A nanobody against a DUF86 domain-containing protein

The target is a DUF86 domain-containing protein from unclassified Theionarchaea.

Target sequence: MDIKTIREKIDELESYLNELETLLPEREDDYVNLKTKRACEKTFELACETLIDVCNIIISKKGYGKPTDNRDSVNKLAENSIISEDLGDRLKDMIGFRNLLVHRYLKVEDHLAFEQLTHEKQDFFEFIEVIDKFIEEE

Starting nanobody, numbered sequentially along the chain like the target: EVQLVESGGGQVETGGSLRLSCQASGSIESMRYMAWFRQRPGKEREFVATISKRQGKTTYGSSVKGRFTISRDNAKSTVYLQMNSLKPEDTAVYYCYARKGEDISWGQGTQVTVSS

Computed backbone of the complex, before any changes:
Amino acid sequence: MDIKTIREKIDELESYLNELETLLPEREDDYVNLKTKRACEKTFELACETLIDVCNIIISKKGYGKPTDNRDSVNKLAENSIISEDLGDRLKDMIGFRNLLVHRYLKVEDHLAFEQLTHEKQDFFEFIEVIDKFIEEE
Amino acid sequence: EVQLVESGGGQVETGGSLRLSCQASGSIESMRYMAWFRQRPGKEREFVATISKRQGKTTYGSSVKGRFTISRDNAKSTVYLQMNSLKPEDTAVYYCYARKGEDISWGQGTQVTVSS
Repeated sequence: MDIKTIREKIDELESYLNELETLLPEREDDYVNLKTKRACEKTFELACETLIDVCNIIISKKGYGKPTDNRDSVNKLAENSIISEDLGDRLKDMIGFRNLLVHRYLKVEDHLAFEQLTHEKQDFFEFIEVIDKFIEEE
Repeated sequence: EVQLVESGGGQVETGGSLRLSCQASGSIESMRYMAWFRQRPGKEREFVATISKRQGKTTYGSSVKGRFTISRDNAKSTVYLQMNSLKPEDTAVYYCYARKGEDISWGQGTQVTVSS
């Protein structure tokens, strides 16, 4: 298993999460600013992509089979007990939310997006913690 | 996809109270967010209140904060909006909203009319 590559991706993911924490304002009123909103959305998208990359590296090295889509990448980790089913469900929901932000702007309300971005960060940190323990045991 | 049906709308005098209900066709425990929106006559749809899965964290639109309370009952697959101290400006069609992943569900709406 390429543990060095996984650690580099985890460091990258942490960097995006720190950026997102800096970009997210304390008040929703400041989130509706288009520049702020776009920066937060892009940073969140990059964090999701990096998380999926970590999943795919593990899937490839463990031979879990080619995922059919990004949510299946997360699902394969849950099915093989790399992450819990509960964390897997939360991460799959997060990828669905990322798809809404990318493809369906008109259906995403700014207030709900701000609340969801604020809470989704915890799921990323939980993922990082789980993967750190996983590669430590390899 | 979850289907949402609102009820509890009606006509009430200024200062009165109403409680809206939103019945879901399936379990709401997996829904990350449930919310109420409203559309006043001639206006665009606006946010009213939301409740998150993480133990009922709630937020409110500024025009209703302190007067409206959102709550959820997972056992009944129902979300509520308690509306107190109603004003004529609260006259609107109220819509229930839910999101799971990229799937969004809206109810058909229930009319609330607040008379002077």

All structures and binding changes described here are computed predictions, not laboratory measurements.

1. The first mutant changes R to N at position 32 in CDR1 and S to K at position 52 in CDR2. The pair is predicted to be harmless. Binder R32 forms salt bridges with target D93, E120 and D123, whereas N32 only touches and hydrogen-bonds to D93. K52 pairs with E120, where serine has no lasting contact, and binder T50 leaves target L112. The new charge pair may offset those lost. The starting design remains the running best.

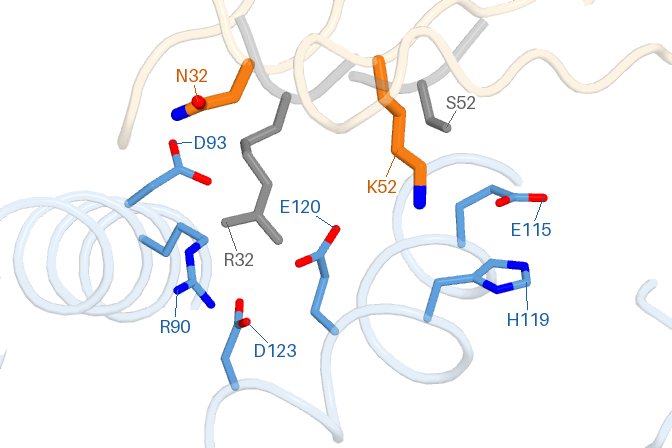
R to N at 32 and S to K at 52 near target D93, E120 and D123, with old side chains gray, new ones orange and target residues blue. In every panel, a dashed line is a polar contact in that particular model; the text counts only contacts that most of the models share.

2. With Y to I at position 33 in CDR1 and E to D at position 102 in CDR3, predicted affinity decreases. The mutant cannot be placed reliably on the target. Binder Y33 only grazes target E115 and Q116, but E102 pairs with target R71, hydrogen-bonds to N99 and rests on G96 and L100. The shorter aspartate may not reach these partners, although either mutation could be responsible.

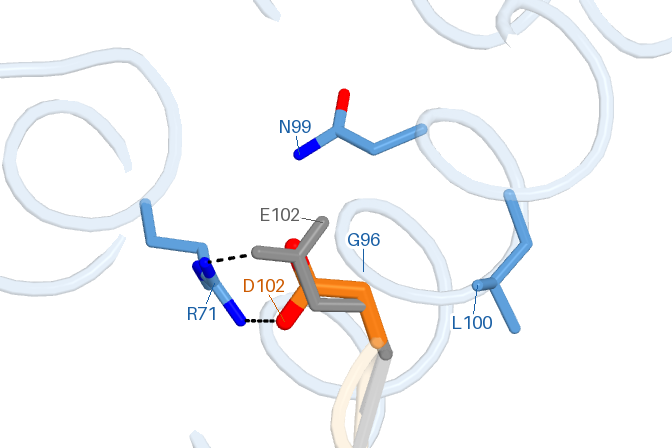
E to D at 102, with target R71, G96, N99 and L100.

3. This mutant combines T to D at position 59 in CDR2 with R to I at position 99 and G to Y at position 101 in CDR3. It comes out far behind in the prediction, with an uncertain binding mode. In the running best, T59 hydrogen-bonds to target H111, and the G101 backbone to target D93. Binder R99 pairs with D93, lies against target F97 and L100, and hydrogen-bonds to Q116. Isoleucine cannot supply those polar interactions, but the blame cannot be assigned to one mutation.

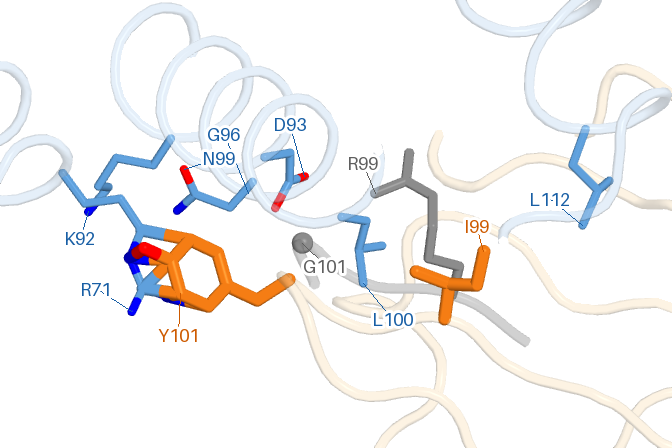
G to Y at 101 and R to I at 99, with target R71, K92, D93 and L100.

4. Changing Y to M at position 33 leaves predicted affinity about the same. The flexible methionine settles against target L112 and E115, where tyrosine makes only glancing contact. Binder R32 also now touches target R90, a like charge, which may cancel any benefit from the added packing. The mutation is not kept.

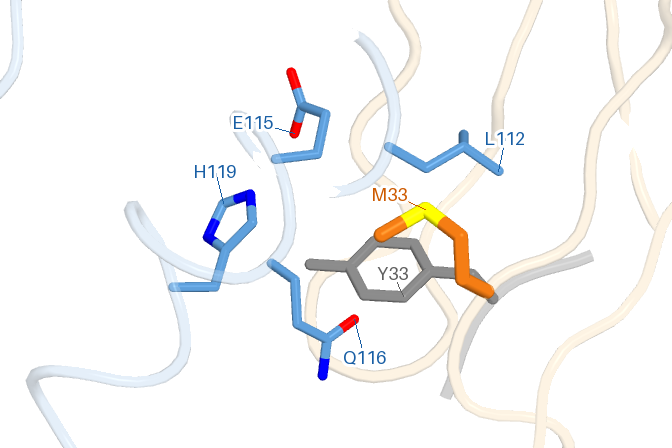
Y to M at 33, with target L112, E115, Q116 and H119.

5. The next mutant carries R to A at position 32, Y to V at position 33 and, in CDR3, I to E at position 104. The result is a predicted gain. A32 gives up the arginine's salt bridges and just brushes target D93, while V33 lightly touches L112 and Q116. Binder E104 keeps the isoleucine's contact with target L100 and trades packing on K107 for a salt bridge with target R104. Binder E102 also packs against target N99. An acid plausibly suits this basic patch, though its contribution is not isolated. All three mutations enter the running best.

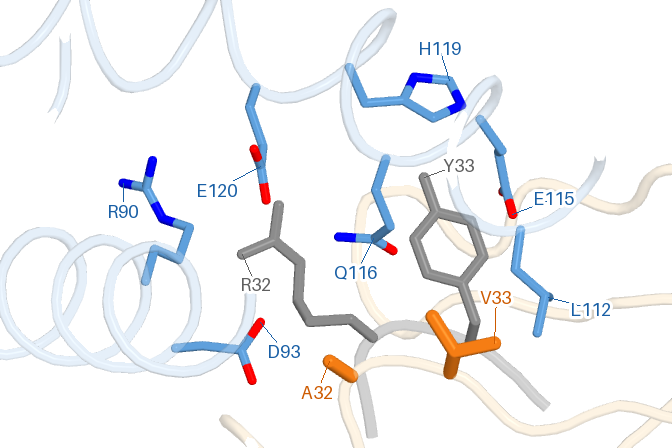
R to A at 32 and Y to V at 33, with target D93, L112, Q116 and E120.

6. Replacing R with S at position 54 in CDR2 is predicted to be neutral. The arginine pairs with target D123 but also sits near the positive R90, while serine makes no persistent contact. Attraction and repulsion may therefore be lost in roughly equal measure. The running best keeps R54.

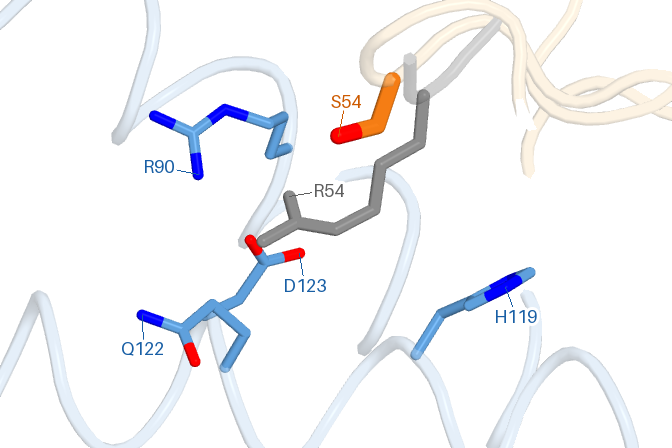
R to S at 54, with target R90, H119, Q122 and D123.

7. Together, T to S at position 50 in CDR2 and Y to K at position 97 in CDR3 give a large predicted loss. No dependable model of the complex emerges. Binder T50 has only marginal contact with target L112, whereas Y97 packs against it. Putting a charged chain in place of an aromatic ring beside this leucine is the likelier cause, but the two mutations are not separated.

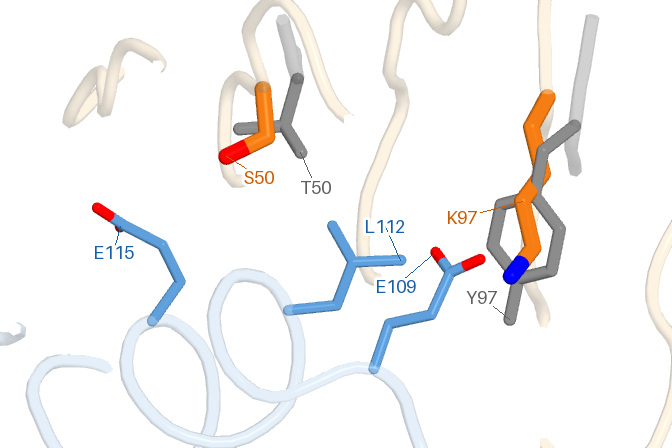
Y to K at 97 and T to S at 50, with target E109, L112 and E115.

8. Here the mutations are V to G at position 33, K to R at position 57 in CDR2, and R to N at position 99. Predicted affinity falls sharply, and the nanobody's placement becomes uncertain. In the running best, V33 skims target L112 and Q116, K57 rests on H119, and R99 engages D93 and F97. Asparagine lacks the arginine's charge and reach, and glycine may loosen CDR1, so several explanations are possible.

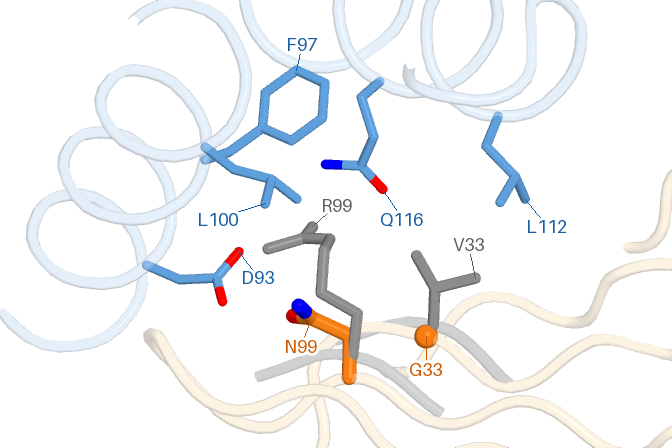
R to N at 99 and V to G at 33, laid onto the earlier design's pose, with target D93, F97, L112 and Q116.

9. A mutant with R to Y at position 99 and G to L at position 101 is predicted to be very harmful. It yields no trustworthy binding mode. Both original residues bond to target D93, R99 through its charge and G101 through its backbone. Tyrosine might pack on target F97 but cannot form the salt bridge, and leucine adds bulk whose own effect is unknown.

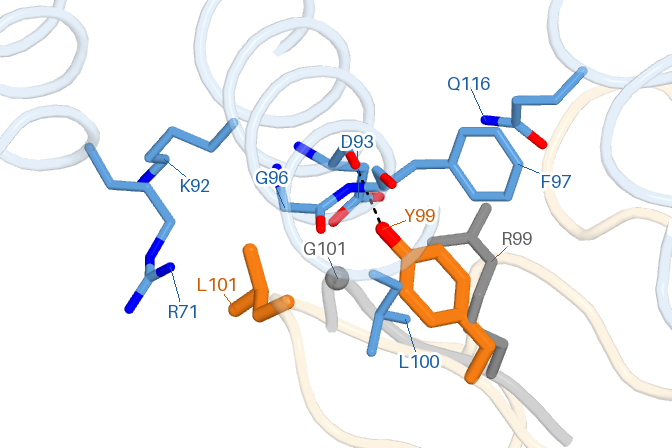
R to Y at 99 and G to L at 101, with target D93, G96, F97 and L100.

10. The same sites now receive R to K at position 99 and G to A at position 101. This mutant ends up far behind in the prediction, again without a reliable placement. Lysine retains the positive charge but lacks the flat guanidinium group that can bond to target D93 while lying against F97. Either that shape matters or the loop needs its glycine; this pair cannot distinguish the two.

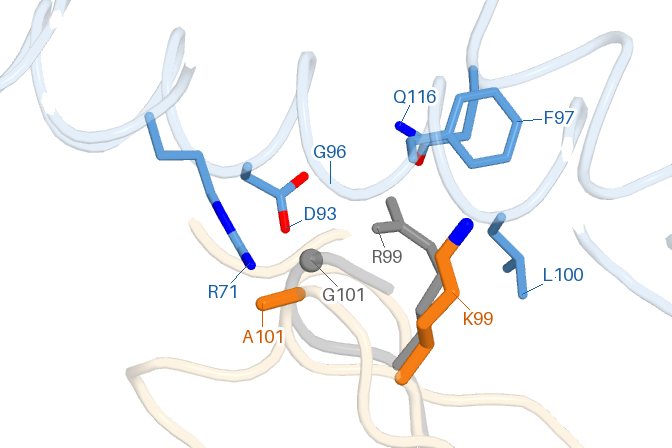
R to K at 99 and G to A at 101, laid onto the earlier design's pose, with target D93, G96, F97 and Q116.

11. With G to Y at position 101 alone, predicted affinity increases. The backbone hydrogen bond to target D93 survives, and the new ring packs against R71, K92 and D93. The long arginine and lysine side chains probably offer a good surface for an aromatic group. Glycine is thus dispensable, which turns suspicion in mutants 3, 9 and 10 toward their shared loss of binder R99. Y101 joins the running best.

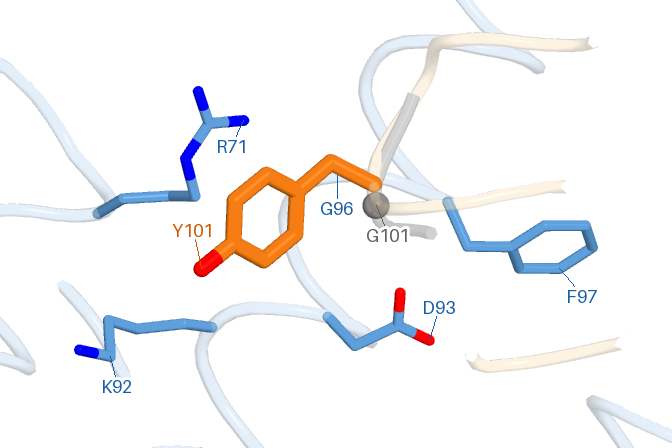
G to Y at 101, with target R71, K92, D93 and G96.

12. This mutant pairs S to R at position 52 with K to H at position 100 in CDR3. It comes out ahead in the prediction. Where serine makes no lasting contact, R52 packs on target E115, forms salt bridges with E115 and E120, and hydrogen-bonds to Q116. Binder H100 loses the lysine's faint contact with D93. Elsewhere, binder T59 bonds to E115 and R54 touches R90, while Y101 loses its backbone bond to D93. The fit of arginine to this acidic stretch of helix is the probable source of the gain, though it is not tested alone. Both mutations are carried forward.

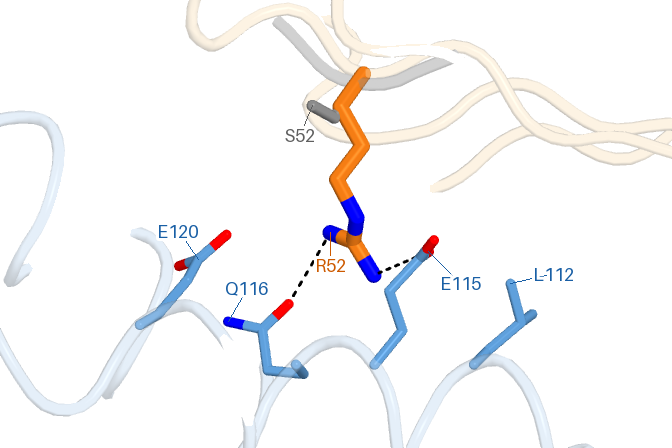
S to R at 52, with target L112, E115, Q116 and E120.

13. On its own, R to M at position 99 produces a large predicted loss. Methionine packs on target F97, L100 and L112, but gives up the salt bridge to D93 and the hydrogen bond to Q116. The surroundings shift as well: binder K53 pairs with D93, Y101 moves from D93 toward I95 and G96, R52 releases E120, and T59 releases E115. Hydrophobic packing apparently cannot replace the arginine's polar bonds, which may hold neighbouring contacts in register.

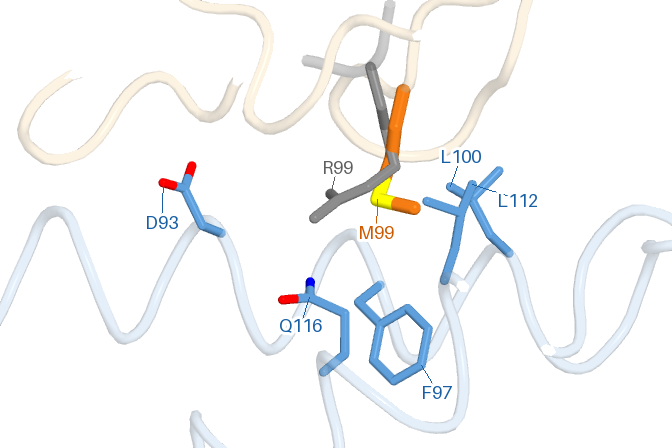
R to M at 99, with target D93, F97, L100, L112 and Q116.

14. The mutation E to W at position 104 is predicted to be harmful. In the running best, the glutamate's only steady contact is with target L100, and tryptophan keeps this while adding K107. The contacts alone do not explain the loss. A negative charge near target R104 and K107 may be worth more than extra packing, which would also fit mutant 5.

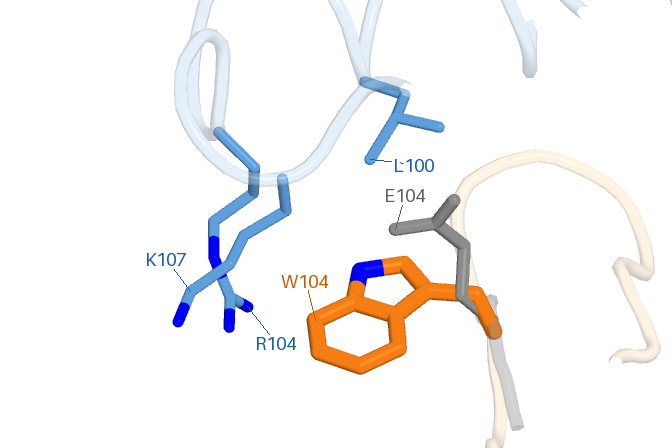
E to W at 104, with target L100, R104 and K107.

15. After Y to R at position 97, predicted affinity decreases steeply. The arginine still touches target L112 and reaches E109, though without a salt bridge, and binder T50 now packs on L112 too. Despite these added contacts, an unpaired charge is probably a poor cover for leucine compared with an aromatic ring. The lysine in mutant 7 fits the same reading.

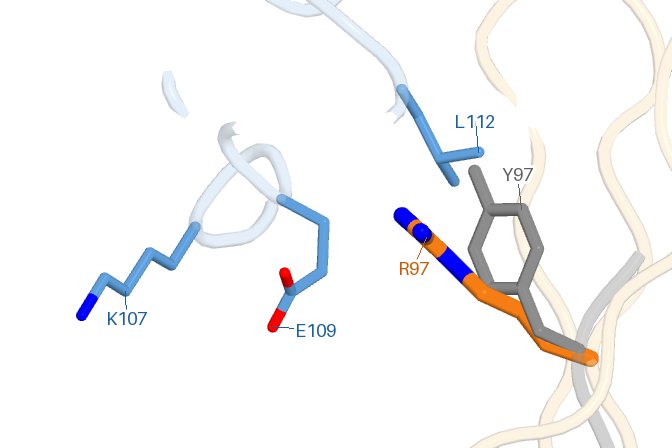
Y to R at 97, with target K107, E109 and L112.

16. A mutant with Y to D at position 101 comes out behind in the prediction. Aspartate pairs with target R71, restores the backbone bond to D93 and hydrogen-bonds to the backbone of G96, but loses the ring's packing on K92 and D93. Binder T50 gains contact with E115 and E102 bonds to target N99, while R54 leaves R90. Broad aromatic contact seems more useful here than added polar bonds, perhaps partly because the new acid lies near D93.

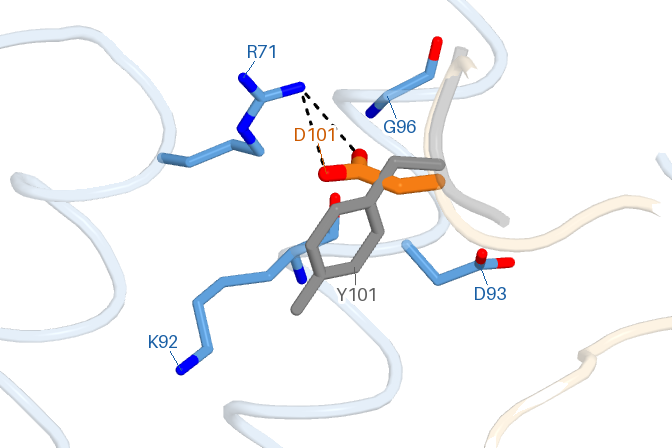
Y to D at 101, with target R71, K92, D93 and G96.

17. This mutant combines R to I at position 52, Y to Q at position 97 and R to V at position 99. The predicted loss is large, and the binding mode is unresolved. The mutations remove the charges that pair with target E115, E120 and D93, along with the ring on L112. Their shares are unknown, but the result agrees with the single mutants at 97 and 99.

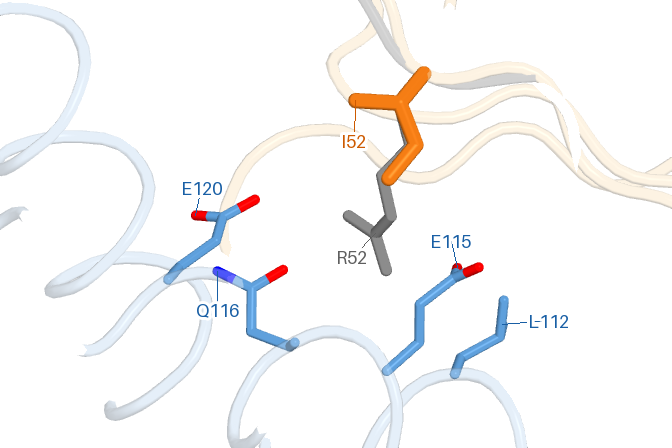
R to I at 52, laid onto the earlier design's pose, with target L112, E115, Q116 and E120.

The best design overall is mutant 12, which differs from the start by A32, V33, R52, H100, Y101 and E104. It comes out far ahead of the start in the prediction, although its modelled interface is only moderately confident.

Final sequence: EVQLVESGGGQVETGGSLRLSCQASGSIESMAVMAWFRQRPGKEREFVATIRKRQGKTTYGSSVKGRFTISRDNAKSTVYLQMNSLKPEDTAVYYCYARHYEDESWGQGTQVTVSS

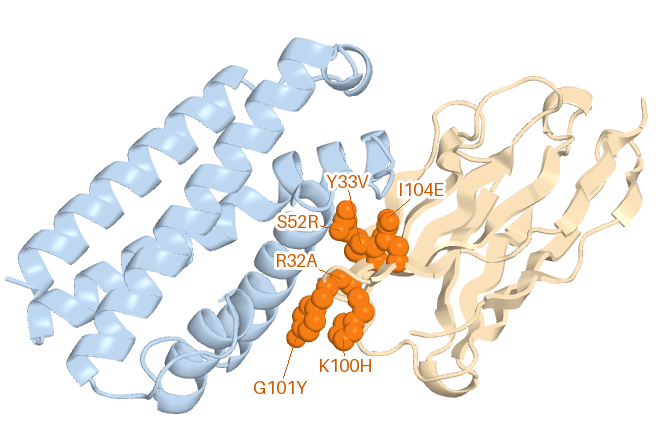
The whole final complex, with the target pale blue, the binder pale orange and the side chains that differ from the start as orange spheres.

For this target, the predictions favor an interface centred on CDR3. Binder position 99 wants arginine, bonding to target D93 and Q116 while lying against F97; every mutant that replaces it falls far behind. Position 97 is best served by its tyrosine over target L112, and position 101 by a tyrosine across R71, K92 and D93. Glutamate is favored at 104, near the target's basic residues, and less certainly at 102, opposite R71. In CDR2, arginine at 52 appears to suit target E115, Q116 and E120. Framework residues F37, R45, F47 and W106 cover the region of target E109, H111 and L112, but their importance is untested.

Binder positions 32, 33 and 54 look more tolerant. The predictions argue against a positive charge at 97, a purely hydrophobic chain at 99, aspartate in place of the ring at 101 and tryptophan at 104. They favor matching each side chain's chemistry to its patch of the target over simply adding contacts.